Q: The target is ethanolamine-phosphate cytidylyltransferase from Rhodobacterales.

Target sequence: MTTVFTEGVFDLLHANHLRLLSEARAMGTRLIVGVTPDEDAIAYKRRPILTLPERMDHVRATGMADLVVECPTMFGAHLSADFLDRHGIGLVVYGGTGWEDFYRVPIARGIFRRVPYHAGISTSMILARIAERGEGDSKH

Starting minibinder: MSEKAKENFKSFVRANFDALKRLNKEGEGELEIIVLFFASLLGFIEIYGDKEDAEEVFEEFKEDADSEEDRRLVELVFDEIREVFEDR

Predicted structure:
């Protein structure tokens, strides 16, 4: 009976993202995934490689989410009570550290949980493996 | 993997390759982007699937490729996934 919410940019899903989604799903009976709009991702980091519709389609295709939404804009810089109430969200899960101000409403409600990521498969590790294989030929 | 998980994996593979084809047509299909798509597919298989079922899906996509260029892209990604499984 618990609707779980987690959010992220989800630009080119990898094992750590999939583990987060799986763990979040297991913490409740329904999972809503919010995908960060391009403007918000650019404002704090960089332009995603994939478009917002593409990133949402990837999350849907995992089969882990019961609903995929565009994450609320970060104008005002926090996850609002109205958003949580509208969707009946009973648990918010984040796979990292920081962002206490963004999550202040679920924190104050006692419905916020951090889950650690293991640094298993990473983009850097995969790029290193590919570079290792192509070391003798840089033409293509 | 279950029938539902296999269906989800097919959808995931399709979404990945649709995005990669768009990026490739726009001149953005660099090796680094291909590697990121490969990592995405590998992560799905590691968590939800197995090697034999994944191979079946990969052969379907290779057979369904619309062009020789698409087929080579599919082969490149799937060959890299196979090599990672051998090293694990």
């Amino acid at each position: 009976m618990t609707t779980v919410f987690t959010e992220g940019v989800f630009d080119l899903l990898h094992a750590n993202h999939l583990r987060l989604l799986s763990e979040a799903r297991a913490m409740g009976t329904r999972l809503i995934v919010g995908v960060t709009p391009d403007e918000d991702a650019i404002a704090y980091k960089r332009r995603p490689i994939l478009t917002l519709p593409e990133r949402m389609d990837h999350v849907r295709a995992t089969g882990m989410a019961d609903l995929v939404v565009e994450c609320p804009t970060m104008f005002g810089a926090h996850l609002s009570a109205d958003f949580l109430d509208r969707h009946g969200i009973g648990l918010v899960v984040y796979g990292g550290t920081g962002w206490e101000d963004f999550y202040r409403v679920p924190i104050a409600r006692g419905i916020f949980r951090r889950v650690p990521y293991h640094a298993g498969i990473s983009t850097s590790m995969i790029l290193a493996r590919i570079a290792e294989r192509g070391e003798g030929d840089s033409k293509h | 993997m279950s029938e539902k998980a296999k269906e989800n994996f097919k959808s995931f593979v399709r979404a990945n390759f649709d995005a990669l084809k768009r990026l490739n047509k726009e001149g953005e299909g660099e090796l680094e982007i291909i590697v990121l798509f490969f990592a995405s597919l590998l992560g799905f298989i590691e968590i939800y699937g197995d090697k034999e079922d994944a191979e079946e899906v990969f052969e379907e996509f290779k057979e369904d490729a619309d062009s020789e260029e698409d087929r080579r892209l599919v082969e490149l990604v799937f060959d890299e996934i196979r090599e990672v499984f051998e090293d694990r």

A: Every structure and outcome here is computed, and none has been confirmed by experiment.

Q: What is the predicted impact of N16Y+E46D on this binder's binding strength?

A: Predicted binding strength decreases. In the starting design, N16 on helix 1 grazes the target's H58, and E46 on helix 2 grazes its A15 and R19. The variant cannot be placed reliably on the target, so no new contacts explain the drop. The starting design remains the running best.

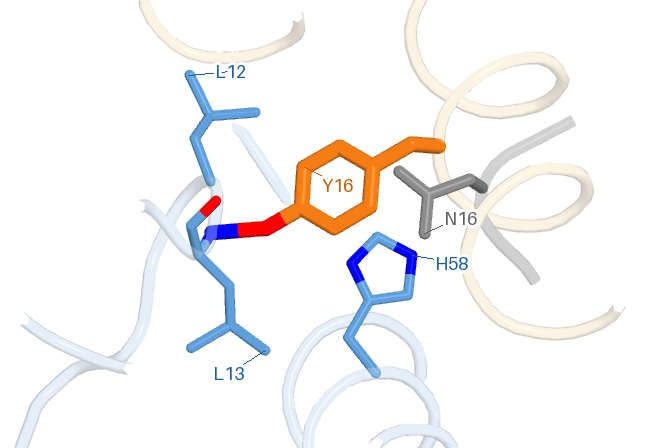
N16Y near target L12, L13 and H58, with the old side chain in gray, the new one in orange and target residues in blue. Only one of the repeated predictions is pictured each time, with dashes for its possible hydrogen bonds; the discussion ignores those that don't recur across predictions.

Q: How does F37V+F38I affect modelled binding?

A: Positively, and by a lot. On helix 2, F37 rests against the target's L12, which V37 only brushes, while I38 takes over F38's contact with target I126. Binder F44 also leaves target T62. Smaller branched side chains may let the helix sit more comfortably, though the contacts show no obvious gain. Both replacements enter the running best.

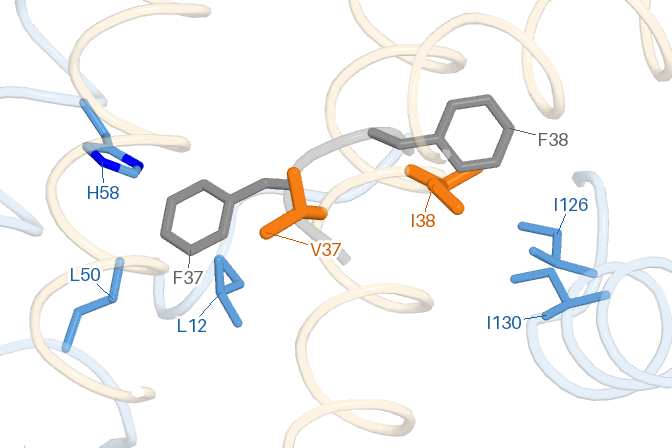
F37V and F38I with target L12, I126 and I130.

Q: Is binding expected to survive F12L+V37I intact?

A: No, it is predicted to weaken sharply. F12 on helix 1 lies against the target's L13, A61 and T62, whereas L12 in the binder reaches only A61. I37, like valine, just skims target L12. Binder Y48 also loses its packing and hydrogen bond with target L18, and I47 leaves target A15. Leucine may be too small to fill the ring's place.

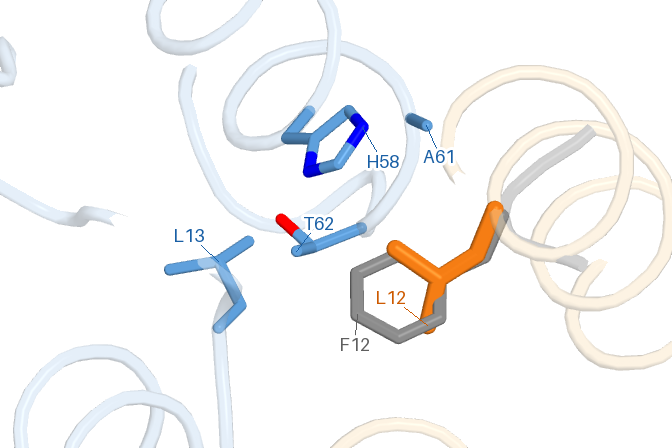
F12L among target L13, H58, A61 and T62.

Q: What does I47L+D87Q do to predicted binding strength?

A: It falls steeply. On helix 2, leucine keeps I47's contacts with the target's L18 and R19 but misses its A15. On helix 4, D87's salt bridge to target R129 becomes a hydrogen bond from a neutral glutamine. The lost charge, the altered branching or both could be responsible.

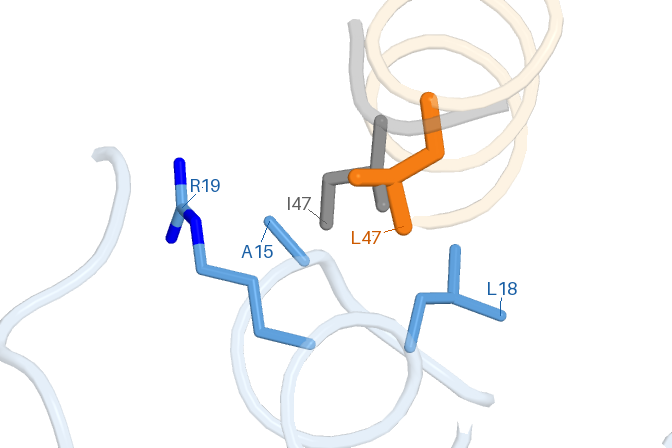
I47L beside target A15, L18 and R19.

Q: What is the computed effect of N8R+A15P on binding?

A: Negative, strongly so. Arginine touches the target's T62 as N8 does. Binder A15 packs against target H58 and hydrogen-bonds to it through the backbone, and proline keeps only the packing. F12 also slips off target A61, despite new contacts from N16 to target H58 and F44 to target L18. Proline lacks a backbone NH and may distort helix 1.

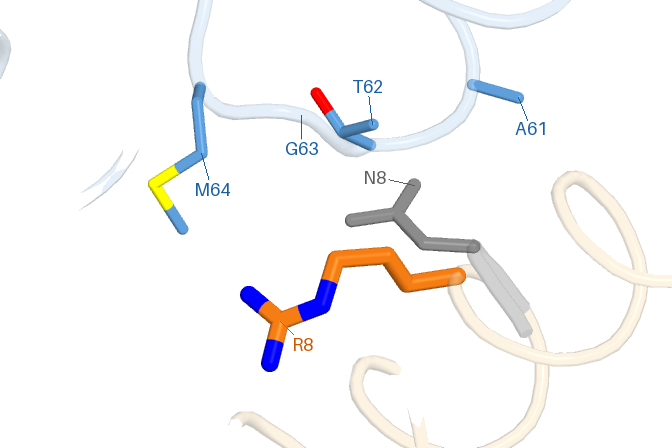
N8R near target A61, T62, G63 and M64.

Q: Does predicted binding hold up under N8I+E80W?

A: No, it weakens greatly. In the running best, N8 touches the target's T62, while E80 on helix 4 lies against its R129 and forms a salt bridge with its R133. The variant has no dependable bound arrangement, so I can only suggest that large hydrophobic groups suit these polar positions poorly.

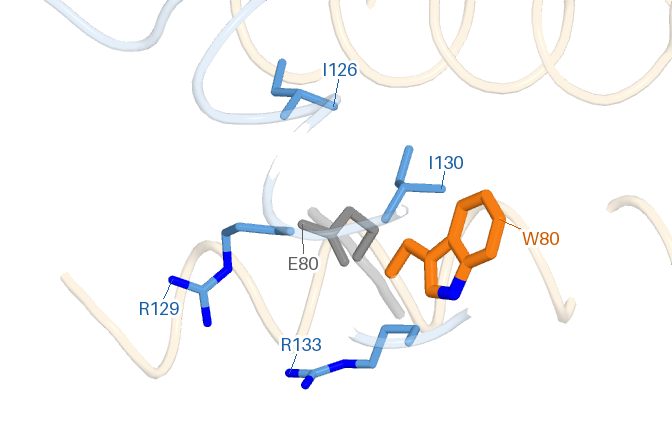
E80W with target I126, R129, I130 and R133.

Q: How does Y48S+G49I change computed binding strength?

A: It drops a long way. Y48, at the end of helix 2, packs against the target's L18, T62 and M64 and hydrogen-bonds to the L18 backbone. Serine merely grazes M64. Binder loop position 49 makes no lasting target contact with either residue, and new contacts from L36 to target T123 and F44 to target T62 do not compensate. Losing the ring is a likely cause, though replacing glycine could also strain the loop.

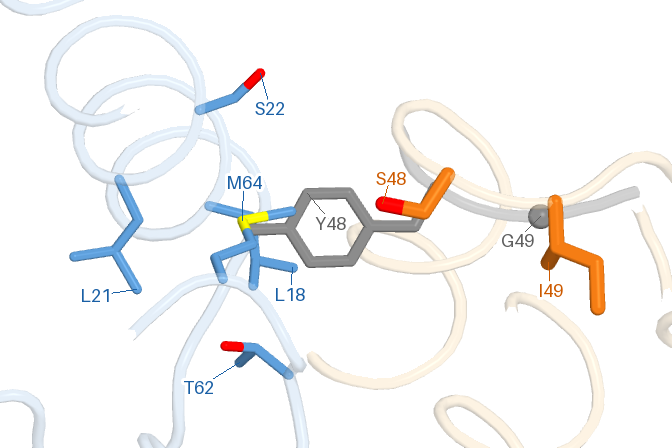
Y48S and G49I near target L18, L21, S22, T62 and M64.

Q: What is the prediction for binding with A39N+D87E?

A: Positive. A39 on helix 2 hardly reaches the target's T123 and I126, while asparagine packs against T123. E87 preserves the salt bridge to target R129. Binder L76 and E83 gain contacts with target I130 and R129 respectively, although I47 leaves target A15. The longer side chains may span the gap better, and both join the running best.

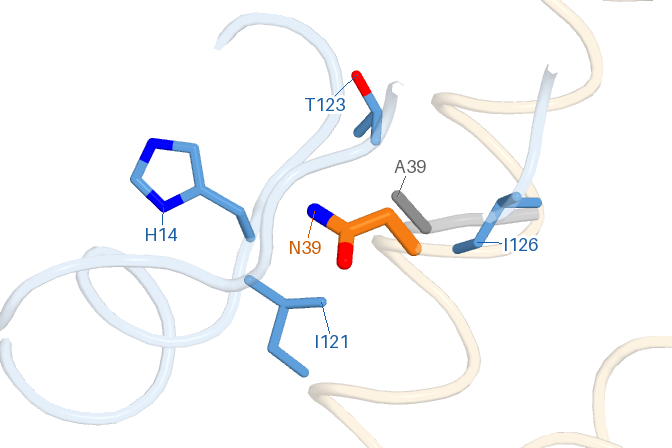
A39N with target H14, I121, T123 and I126.

Q: Does modelled binding come through A19S+L76F intact?

A: Yes, and it improves. A19 on helix 1 only brushes the target's L50, E54 and H58, whereas serine hydrogen-bonds to E54 and H58. On helix 4, F76 packs against target I130 as leucine does. Binder S11 gains target A61, while Y48 loses target T62. A small hydroxyl facing polar partners is a plausible benefit, though the larger ring may help too. Both are carried forward.

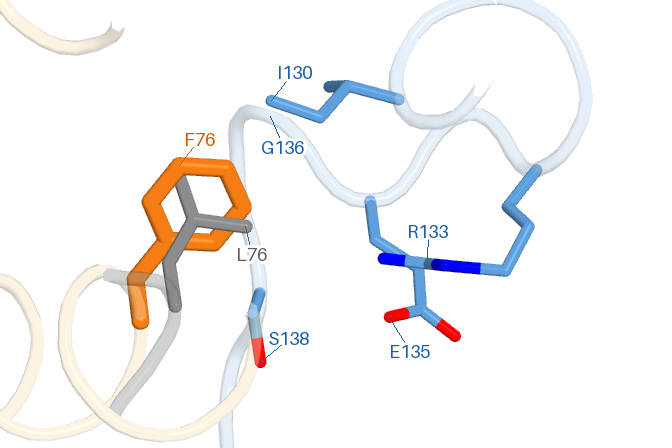
L76F near target I130, R133 and E135.

Q: What impact is S19P+S40V predicted to have on binding strength?

A: A large decrease. Both serines make hydrogen bonds in the running best, S19 to the target's E54 and H58, and S40 on helix 2 to the backbone of its L13. The variant's placement is too uncertain to read contacts from. Neither new side chain has a hydroxyl, and proline may also disrupt helix 1.

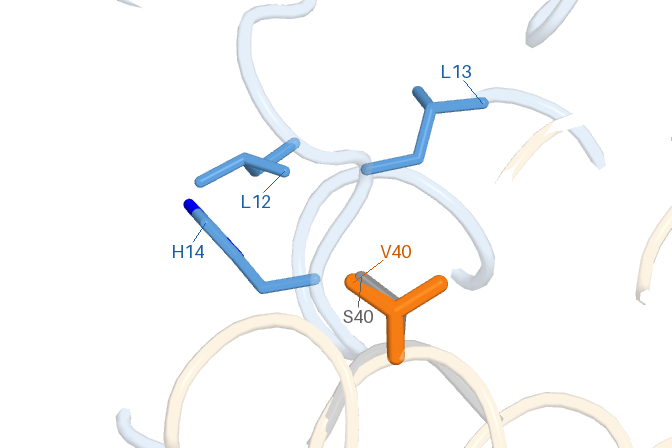
S40V beside target L12, L13 and H14.

Q: What is the expected effect of N16V+L36K on binding?

A: Neutral. Valine lies against the target's H58 as N16 does. K36 on helix 2 keeps leucine's contact with target L12 and also reaches target I49 and T123, presumably using its long carbon chain. Binder F12 picks up target H58 as A15 stops packing there, and F44 gains target L18. The running best is unchanged.

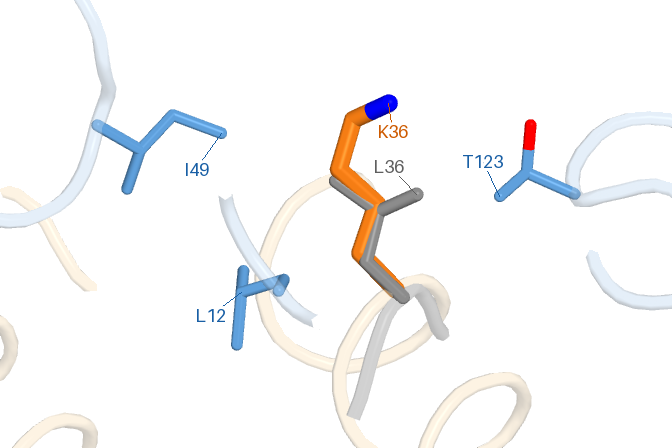
L36K with target L12, I49 and T123.

Q: Is predicted binding preserved with A15V+D70A?

A: Yes, essentially intact. Binder V15 retains alanine's packing and backbone hydrogen bond with the target's H58, and adds contact with its A61. Position 70 on helix 4 stays clear of the target either way. There seems to be room for valine but no evident reward, so neither replacement is kept.

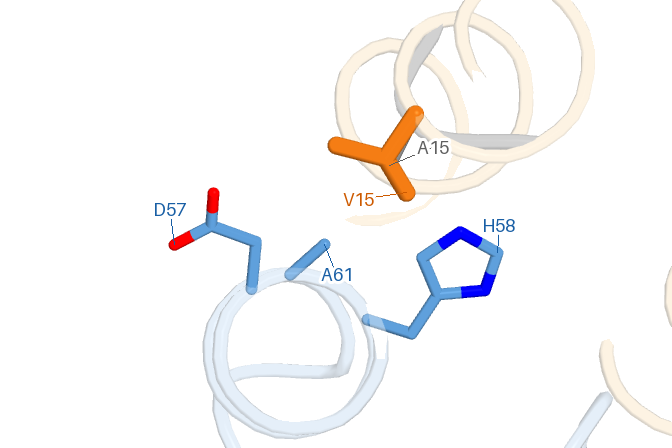
A15V beside target D57, H58 and A61.

Q: How does predicted binding strength respond to F12I+E87S?

A: It decreases sharply. Isoleucine holds the target's A61 and T62 but loses L13, and serine trades the salt bridge to target R129 for a glancing touch. Y48 again loses its hydrogen bond to target L18, although N8 gains one to the target's T62 backbone and F44 meets L18. This echoes the variants that removed the ring at 12 or the charge at 87, so either could matter.

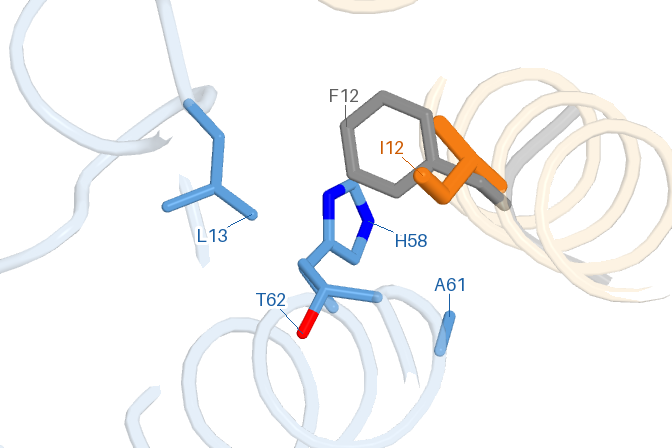
F12I among target L13, H58, A61 and T62.

Q: What is the modelled effect of I38Y+I47W on binding, in brief?

A: Very negative. Y38 still meets the target's I126. Tryptophan keeps I47's contact with target R19 but exchanges L18 for S22. Binder N8 gains target G63, while V35, Y48 and E80 stop packing against target T123, L18 and I130 respectively. The bulky rings may push helix 2 out of place, which would fit the earlier predicted gain when the phenylalanines at 37 and 38 give way to smaller residues.

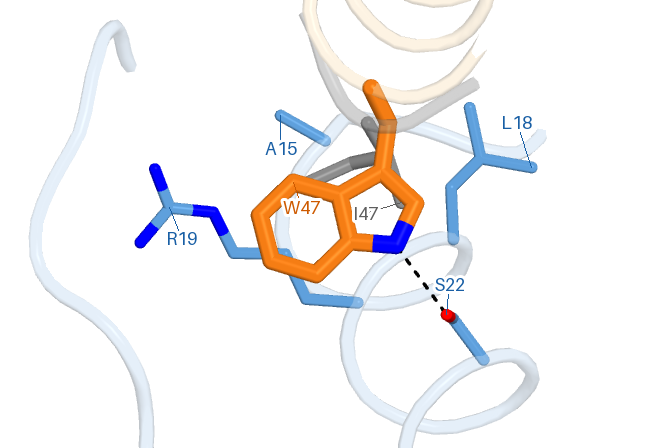
I47W near target A15, L18, R19 and S22.

Q: Is binding predicted to withstand A15V+V84I?

A: Yes, it stays about level. Binder V15 again keeps its hold on the target's H58 and adds A61. On helix 4, V84 only skims target I121 and R129, while isoleucine packs against R129. Binder L42 also gains target I121. These added contacts bring no clear advantage, and the running best stands.

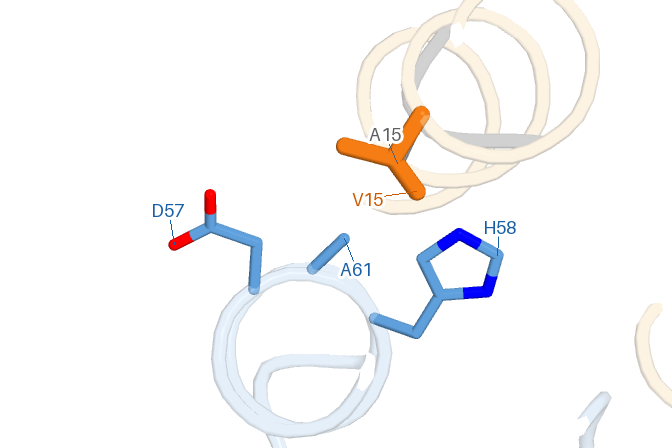
A15V with target D57, H58 and A61.

Q: What is the computed impact of S11N+N16V on binding strength?

A: It is about the same. Both positions on helix 1 keep their partners, the target's A61 for position 11 and H58 for position 16. As in the earlier valine 16 variant, binder A15 stops packing on H58 and F44 gains target L18. Both positions appear to accept modest changes.

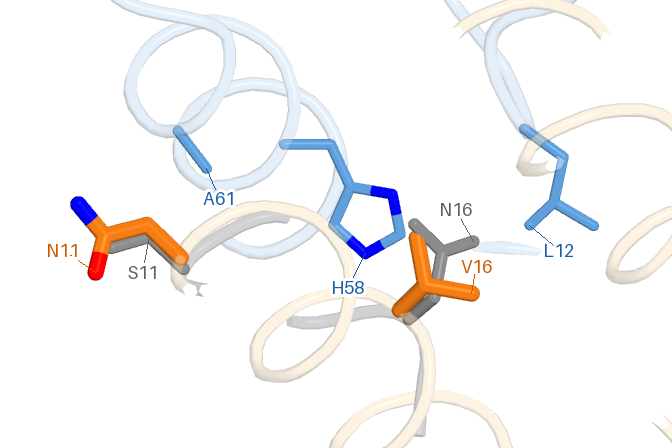
S11N and N16V near target L12, H58 and A61.

Q: What does S11N+V84I do to predicted binding?

A: Nothing much. N11 touches the target's A61 as serine does, and I84 turns valine's faint contacts into packing against target I126 and R129. Each replacement has now appeared in different pairings with little effect, which suggests tolerance at both positions. Neither is adopted.

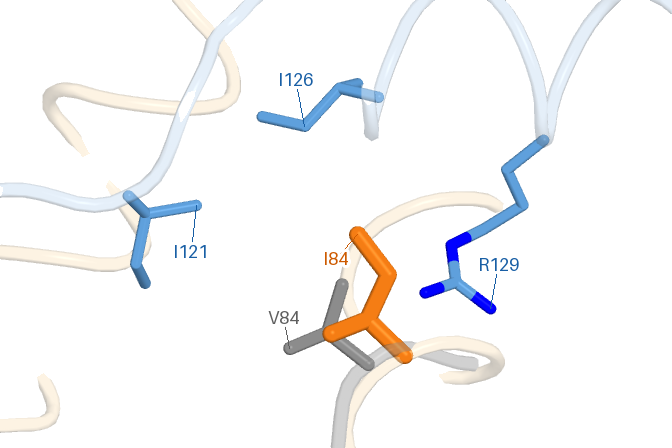
V84I with target I121, I126 and R129.

Q: Does computed binding survive L42M+E80T?

A: Yes, with little change. On helix 2, methionine packs against the target's I121 and I126, which L42 only grazes. T80 keeps contact with target I130, swaps the salt bridge to R133 for a hydrogen bond, and removes a negative charge near target E135. Binder V84 gains target I126 and R129, and R88 gains target I121. Better packing and less repulsion may offset the lost bridge. The running best stays.

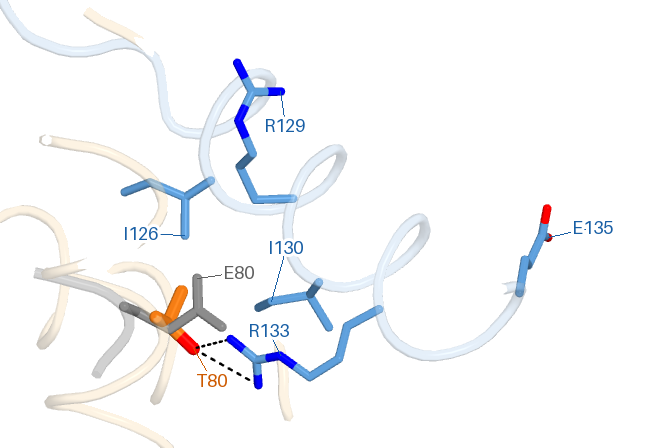
E80T near target I126, R129, I130, R133 and E135.

Q: Which design is best overall?

A: The one carrying A19S+F37V+F38I+A39N+L76F+D87E. It is predicted to bind far better than the start, with a confidently modelled interface.

Final sequence: MSEKAKENFKSFVRANFDSLKRLNKEGEGELEIIVLVINSLLGFIEIYGDKEDAEEVFEEFKEDADSEEDRRLVEFVFDEIREVFEER

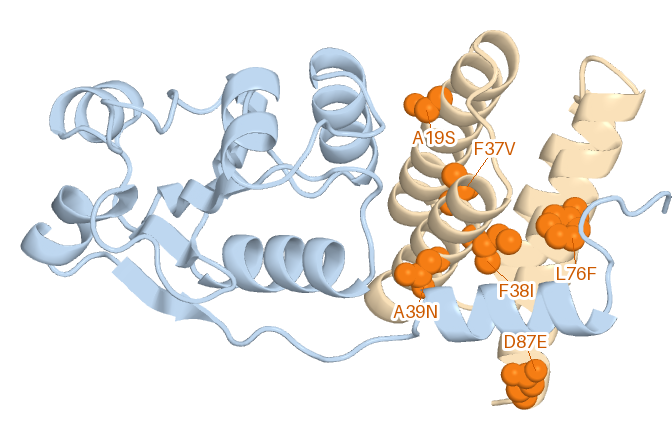
The whole final complex, with the target in pale blue, the binder in pale orange and side chains that differ from the start as orange spheres.

Q: What does this target want from a binder?

A: Replacements come in pairs, so preferences at single positions are inferences. On helix 1, the predictions favor phenylalanine at 12 against the target's L13, A61 and T62, alanine or valine at 15 beside its H58, and serine at 19 bonding to its E54 and H58. Binder R22 supplies a salt bridge to that same E54.

On helix 2, they favor compact branched residues at 37 and 38, asparagine at 39 against target T123 and I126, and serine at 40 for the target's L13 backbone. Isoleucine at 47 and tyrosine at 48 cover the patch around target L18.

On helix 4, they favor phenylalanine at 76 against target I130 and an acidic residue at 87 for target R129. Binder E80 and E83 pair with target R133, though threonine at 80 is tolerated alongside methionine at 42. Positions 11, 16, 36 and 84 also allow some variation.

The predictions argue against proline in helix 1, smaller side chains at 12 or 48, bulky rings at 16, 37, 38, 47 or 80, and losing the charge at 87. Variants that replace N8 or put leucine at 47 also fare poorly, and extra contacts do not by themselves improve predicted binding.